The target is a CsbD-like domain-containing protein from Pirellulaceae.

Target sequence: MNWKQVKRQWPAVQNGIKRTWGKIDEMDLKMIHGERESFIRILAQRYHYTEAVAETKVDQFVACLQPDNESHQLPSWVSQRLQRCWDHVHFTSRR

Starting nanobody (VHH), numbered sequentially along the chain: DVQLQASGGGSVQAGGSLRLSCVASQNISSFYGMGWYRQVPGSQRERVALIHKDRSAVAGSVEGRFTISRDNAKNSIYLQMNNLKPEDSAVYYCRAWRGRDYWGQGTQVTVSS

Structure prediction before any mutation:
Amino acid sequence: MNWKQVKRQWPAVQNGIKRTWGKIDEMDLKMIHGERESFIRILAQRYHYTEAVAETKVDQFVACLQPDNESHQLPSWVSQRLQRCWDHVHFTSRR
Amino acid sequence: DVQLQASGGGSVQAGGSLRLSCVASQNISSFYGMGWYRQVPGSQRERVALIHKDRSAVAGSVEGRFTISRDNAKNSIYLQMNNLKPEDSAVYYCRAWRGRDYWGQGTQVTVSS
């Protein structure tokens, strides 16, 4: 996804955020409100990341997201790439 | 360094209202965010309300009753607390974040039934 799509699809993106970062709650999501800079700062604050590390994690997470207009079943090579992307995000966000 | 002074606490009966103020020693637009937290003895501080620029949020337990606001000209944030309940009794702290945390001294709120 890009950040224009993130803002447009913010309710669905919130579910992905909650699954990826358990410390992010509903108050944090309201403060992010689909904005890149807010997401970086809130993630850095809640997880004690540097802003540089938080920026990397946010951009990687958004890059892994699929738009709603691509919700139909994807080819297997696309699904494998998305799974690997998701595993990378989960690993780095926990560390 | 940054100093935060919280005030406006007091005693009130259930259903009453209070307005907390937090004055910062620096321009509050320079912070990445500010908010109100509360703590009862023996518990961890919990988040009550957050504010940054034109966005704000409150905890679910106080939604519809508490409102956070700011006044940049006075370097202040406020917490308007309406329909107060005994479970809202706590020491309320203001917080500002800019790379590190800054905390106020706290102000006691006591709600009697």
């Amino acid at each position: 996804m890009n950040w224009k799509q993130v803002k447009r699809q913010w309710p669905a993106v919130q579910n992905g955020i909650k699954r990826t970062w358990g410390k992010i709650d509903e108050m944090d999501l309201k403060m992010i409100h689909g904005e890149r800079e807010s997401f970086i700062r809130i993630l850095a604050q809640r997880y004690h990341y540097t802003e540089a590390v938080a920026e990397t994690k946010v951009d990687q997470f958004v890059a892994c997201l699929q738009p709603d207009n691509e919700s139909h079943q994807l080819p297997s090579w696309v699904s494998q790439r998305l799974q690997r992307c998701w595993d990378h995000v989960h690993f780095t966000s926990r560390r | 360094d940054v100093q935060l002074q919280a005030s406006g606490g007091g005693s009130v009966q259930a259903g009453g209202s209070l307005r907390l103020s937090c004055v910062a020693s620096q321009n509050i637009s320079s912070f990445y965010g500010m908010g109100w937290y509360r703590q009862v003895p023996g518990s961890q501080r919990e988040r009550v309300a957050l504010i940054h620029k034109d966005r704000s949020a409150v905890a679910g337990s106080v939604e519809g009753r508490f409102t956070i606001s700011r006044d940049n000209a006075k370097n202040s944030i406020y917490l308007q607390m309406n329909n107060l309940k005994p479970e809202d009794s706590a020491v309320y702290y203001c917080r500002a974040w800019r790379g590190r945390d800054y905390w106020g001294q706290g102000t006691q709120v006591t709600v009697s039934s």

All structures and outcomes here were computed, so they describe predicted interface quality and have no experimental support.

The first mutant carried H52F in the binder's CDR2, and it ranked higher than the starting design. The histidine had only grazed target M31 and R41, whereas the phenylalanine settled against M31, S38 and I42. A larger, less polar ring probably suited the hydrophobic surface offered by the methionine and isoleucine. This mutant became the incumbent, the design on which further substitutions were made.

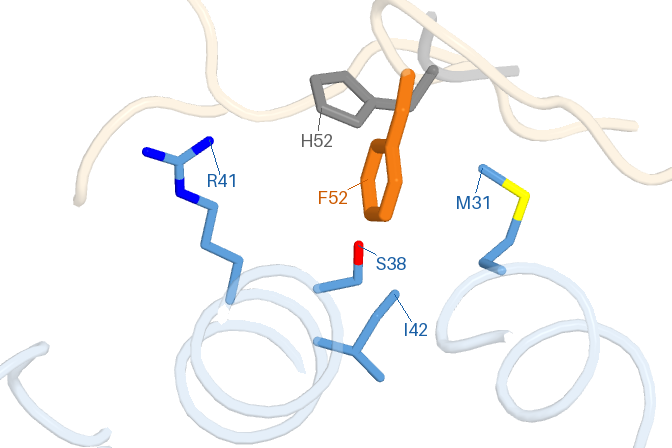
H52F beside target M31, S38, R41 and I42, with the old side chain in gray, the new one in orange and target residues in blue. Each close-up shows one of several predicted models, with close polar atoms joined by dashes; the text follows the consensus of the predictions, so the two can differ.

F52V and R55I were introduced together, and predicted binding was far weaker. Binder F52 had rested on target M31, S38 and I42, while binder R55 had lain against M31 and H33 and hydrogen-bonded to S38 and the M31 backbone. The mutant could not be placed reliably on the target. Short, branched side chains may have lacked the reach or polarity needed, but neither substitution could be blamed alone.

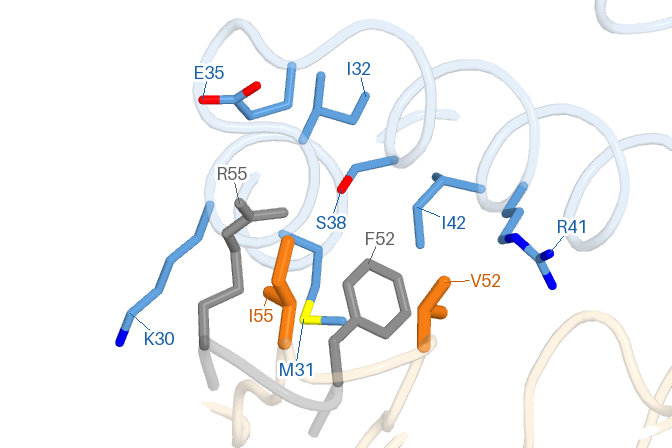
F52V and R55I, with target residues including M31, S38 and I42.

Pairing R55F in CDR2 with W97Y in CDR3 gave a mutant that ranked far lower. Phenylalanine could not supply the arginine's side-chain hydrogen bonds, and tyrosine altered the ring that had leaned on target Q45. No dependable binding geometry emerged, so the cause of the drop remained uncertain.

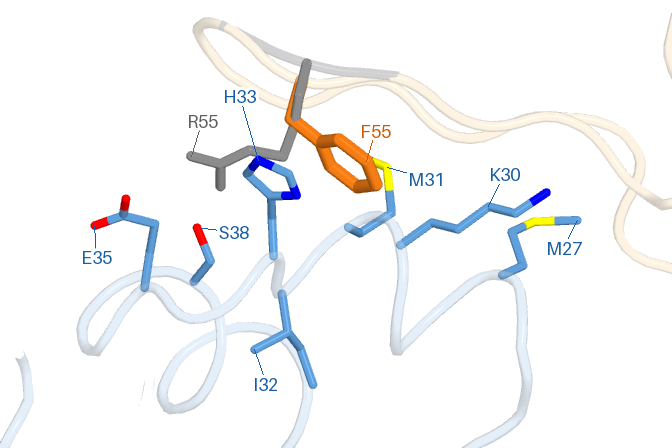
R55F near target M31, H33 and S38, with the mutant laid onto the earlier design's pose.

The single CDR3 substitution R98Y was strongly disfavored by the calculation. Neither the arginine nor the tyrosine made a consistent contact with the target, and binder K53 even gained a salt bridge to target E37. The contacts did not explain this result.

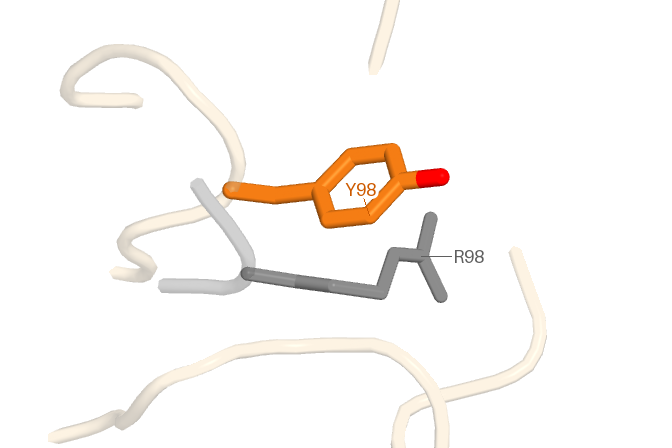
R98Y, with no target residue close enough to be drawn.

With F52W and R55M, the nanobody was expected to be a weaker binder. The tryptophan lay against target E37, S38 and R41, giving up the phenylalanine's contacts with M31 and I42. The methionine stayed beside target M31 and H33 but lacked the arginine's hydrogen bonds. These losses may have outweighed a new salt bridge between binder K53 and target E37.

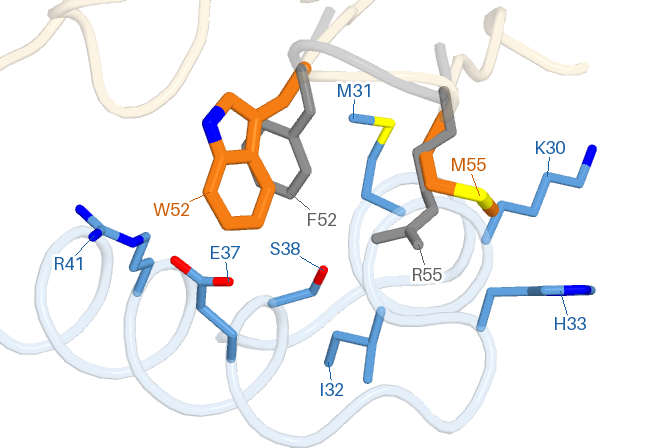
F52W and R55M, with target residues including M31, H33, E37, S38 and R41.

Next came G33L in CDR1, and predicted binding was stronger. Glycine, having no side chain, had made no lasting contact, while leucine reached target R41, I42 and Q45. Its neighbors adjusted: binder F52 traded target M31 and I42 for E37 and R41, binder K53 came against E37, and binder Y32 eased away from R41. The leucine plausibly filled empty space along the target helix. G33L joined H52F in the incumbent.

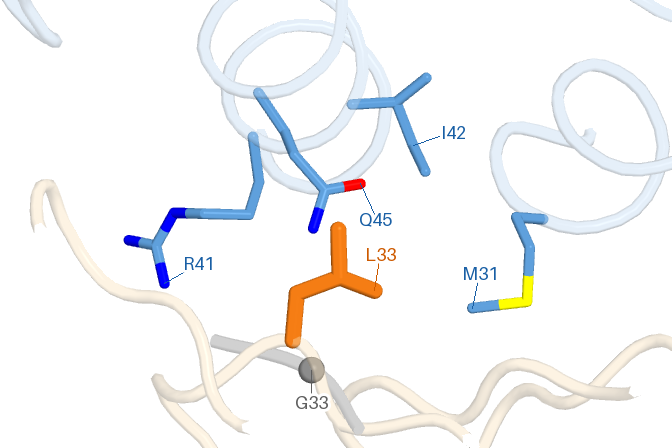
G33L with target M31, R41, I42 and Q45.

The F52L mutant ranked about level with the incumbent. Leucine kept the contacts with target S38 and R41 but not E37, while binder L33 lost its packing against R41 and binder K53 its packing against E37. With L33 present, an aromatic ring at position 52 seemed dispensable. The substitution offered no advantage, however, and F52 stayed.

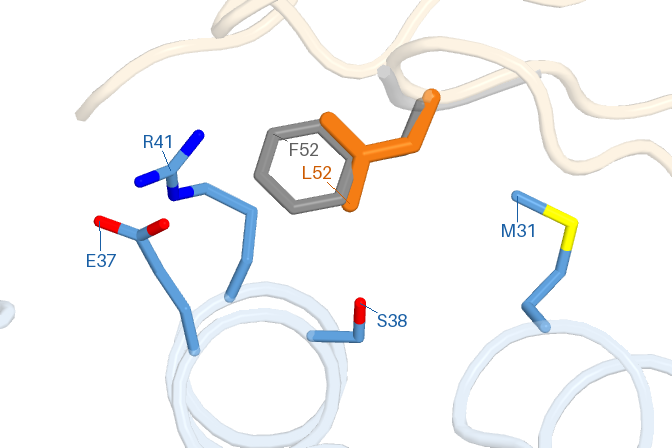
F52L with target M31, E37, S38 and R41.

A59T, in CDR2, ranked far worse. The alanine had only brushed target M27, and the threonine mutant had no trustworthy placement on the target. A side chain branched close to the backbone might have crowded this spot or disturbed the local structure, but so faint a contact did not account for so large an effect.

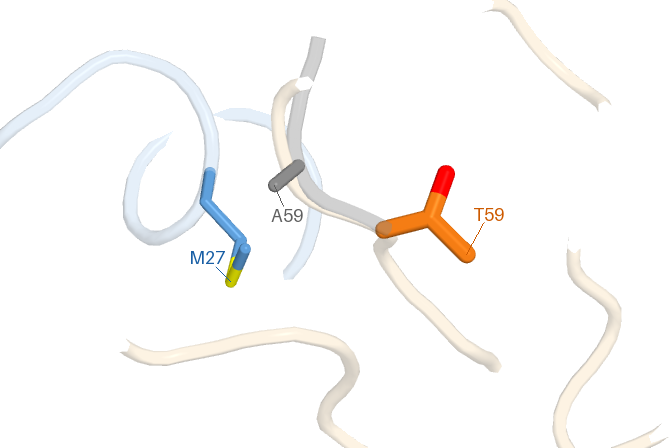
A59T near target M27, with the mutant laid onto the earlier design's pose.

W97N left predicted binding essentially unchanged. The tryptophan had spread across target R41, A44 and Q45, whereas the much smaller asparagine touched only Q45. This suggested that the tryptophan's broad footprint was worth less in this design than its size implied. The incumbent kept W97.

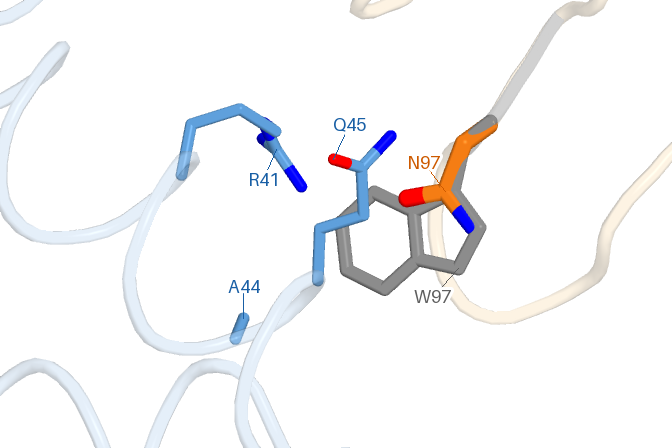
W97N with target R41, A44 and Q45.

R55N was neither favored nor disfavored. In the incumbent, binder R55 lay along target M31 and H33 and formed a salt bridge with E35. Asparagine stayed against M31 and hydrogen-bonded to S38 and to the backbone of M31 and I32, while binder R98 gained a salt bridge to target E51. One set of polar interactions apparently stood in for another, and the substitution was not adopted.

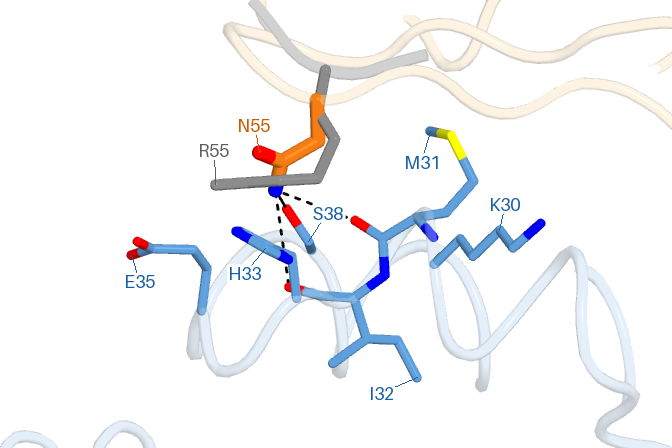
R55N with target residues including M31, I32, H33, E35 and S38.

A mutant combining L50I and R55H in CDR2 ranked lower. Isoleucine met target M27 and M31, as leucine had, while histidine retained M31 but lost the arginine's contact with H33 and its salt bridge to E35. The cost could have come from those losses, from a poorer fit of the differently branched isoleucine, or from both.

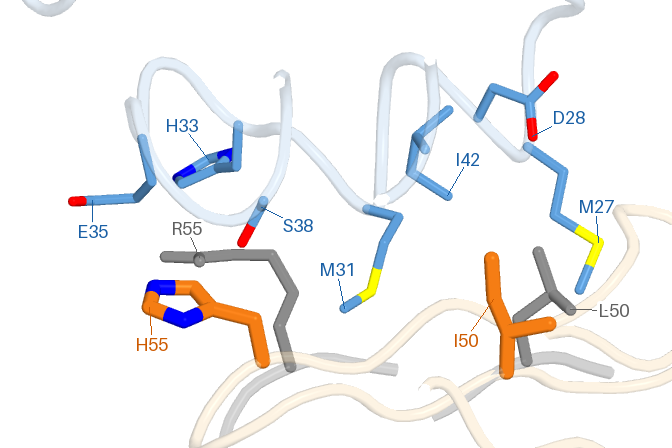
L50I and R55H, with target residues including M27, M31, H33 and E35.

In CDR1, F31L together with Y32N weakened predicted binding. The backbone of binder F31 had hydrogen-bonded to target R41, but the leucine merely skimmed E37 and R41. The asparagine lost even the tyrosine's light touch on R41, and binder W97 shifted from target R41 to H48. Binder R98 no longer sat near the like charge of R41, yet that relief apparently failed to offset a looser hold on this arginine.

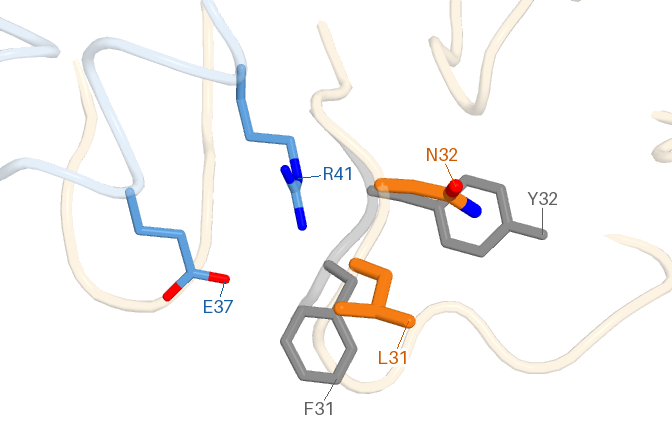
F31L and Y32N with target E37 and R41.

R55H was then tried alone and ranked about the same as the incumbent. Histidine rested against target H33 and E35, without the arginine's M31 contact or salt bridge. Its tolerance here suggested that the earlier double mutant had suffered from L50I, or from the combination, rather than from histidine itself. R55 was retained.

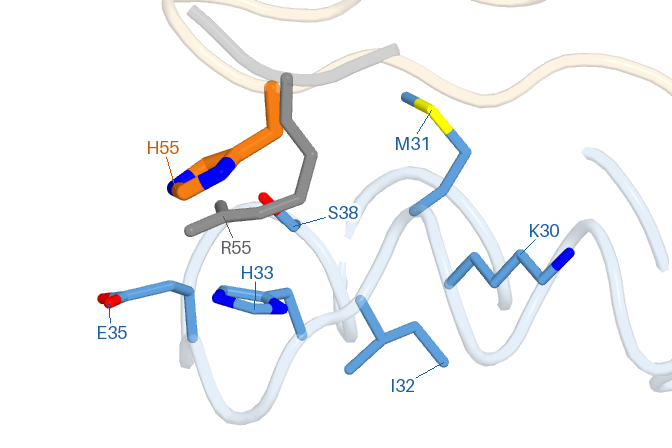
R55H with target residues including M31, H33 and E35.

The combination of L33A and R55N was disfavored. Alanine reached only target Q45, where leucine had also covered R41 and I42, and asparagine touched M31 and hydrogen-bonded to its backbone. Binder F52 moved back to target M31 and I42, and binder L50 lost M27, although binder R95 gained a hydrogen bond to the Q45 backbone. Because R55N alone had been neutral, shortening the leucine was the likelier cause.

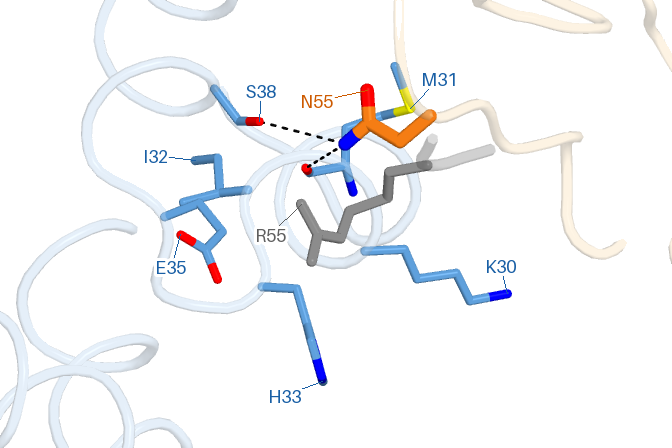
R55N with target residues including K30, M31, H33 and S38.

W97F and R98Y were made together in CDR3, and the mutant was expected to be a stronger binder. Phenylalanine preserved the tryptophan's contacts with target R41, A44 and Q45. Tyrosine replaced a positive charge close to target R41 with a ring lying against R41 and E51, while binder K53 stopped packing against target E37.

Exchanging repulsion for packing was a plausible benefit, but R98Y alone had ranked far lower in a design that still had G33 and W97. Its value therefore seemed to depend on its surroundings, and the gain could be assigned only to the pair. Both substitutions entered the incumbent.

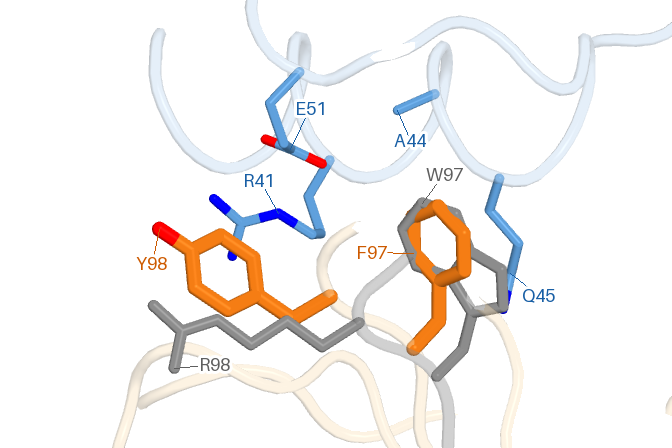
W97F and R98Y with target R41, A44, Q45 and E51.

F97I made predicted binding far weaker. Isoleucine held on to target Q45 but did not reach R41 or A44. The losses spread, as binder L33 parted from target R41, binder R95 from Q45, and binder Y98 from E51. The flat ring may have helped to seat these neighboring side chains as well as making its own contacts.

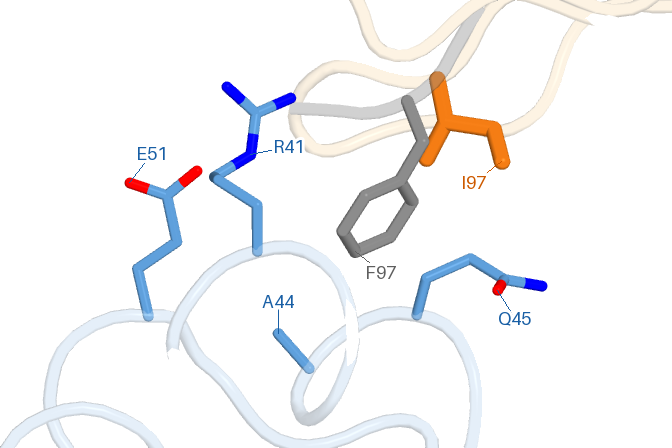
F97I with target R41, A44, Q45 and E51.

F97L, at the same position, also ranked far lower. Leucine likewise touched only target Q45, and new hydrogen bonds from binder Y37 to Q45 and from binder R55 to the target M31 backbone did not compensate. Since W97N had been tolerated with an equally small footprint, lost contact could not be the whole explanation. The ring may have mattered chiefly once Y98 was present, or branched aliphatic side chains may have fitted this site poorly.

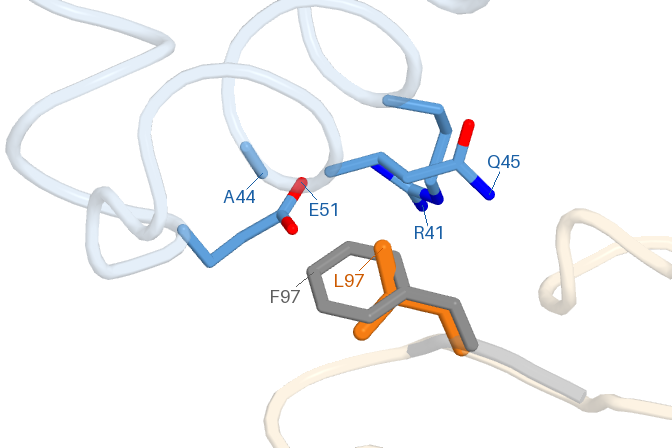
F97L with target R41, A44, Q45 and E51.

A mutant bearing L50W and Y98Q ranked far worse. Tryptophan extended beyond the leucine's partners, target M27 and M31, to I42, Q45 and R46. Glutamine lost the tyrosine's contact with target E51 and scarcely met R41. The bulky indole may have crowded the interface, or the missing tyrosine may have been decisive, and the two effects could not be separated.

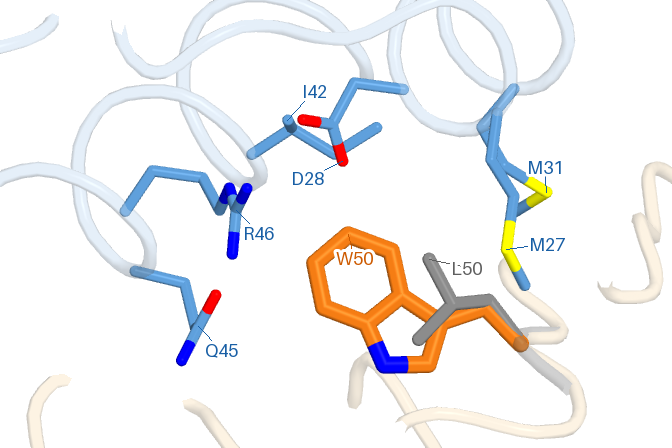
L50W with target M27, D28, M31, I42, Q45 and R46.

The best design overall carried H52F, G33L, W97F and R98Y. It ranked far higher than the starting nanobody, and its interface was predicted with confidence.

Final sequence: DVQLQASGGGSVQAGGSLRLSCVASQNISSFYLMGWYRQVPGSQRERVALIFKDRSAVAGSVEGRFTISRDNAKNSIYLQMNNLKPEDSAVYYCRAFYGRDYWGQGTQVTVSS

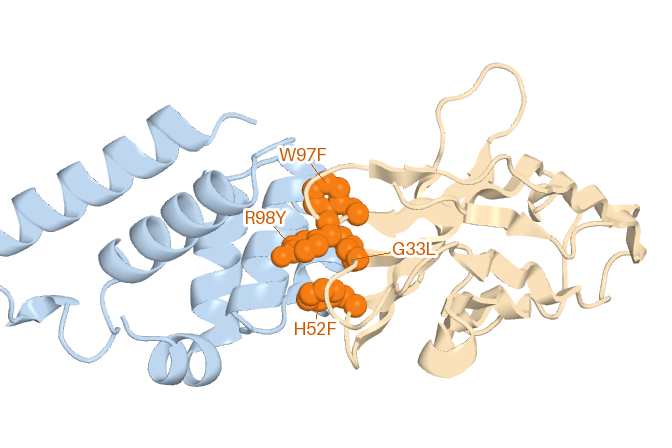
The whole final complex, with the target in pale blue, the binder in pale orange and the side chains that differ from the start as orange spheres.

Taken together, the predictions favored a binder that covered the target's helical surface with hydrophobic and aromatic side chains. Around target R41, I42, A44 and Q45, that meant leucine at binder position 33 and the pair F97 and Y98, with the tyrosine extending to target E51. Binder R95 lay against Q45, and the backbone of binder F31 hydrogen-bonded to R41. Position 52 was served about equally by phenylalanine or leucine beside target S38 and R41, while binder L50 covered target M27 and M31, and binder A57 met K30 and M31.

Complementary charges accompanied this packing, with binder R47 bridging to target D25 and D28 and binder K53 to target E37, although neither position was varied. Binder position 55 accepted arginine, asparagine or histidine, all capable of hydrogen bonding. Hydrophobic residues there appeared only in double mutants, each of which ranked lower.

The predictions argued against a very small residue at position 33, threonine at 59, and isoleucine or leucine at 97 beside Y98. With less certainty, because the substitutions came in pairs, they also disfavored valine or tryptophan at 52, isoleucine or tryptophan at 50, glutamine at 98, and removal of the rings at 31 and 32. What they favored was a set of side chains sized to fit the target and one another.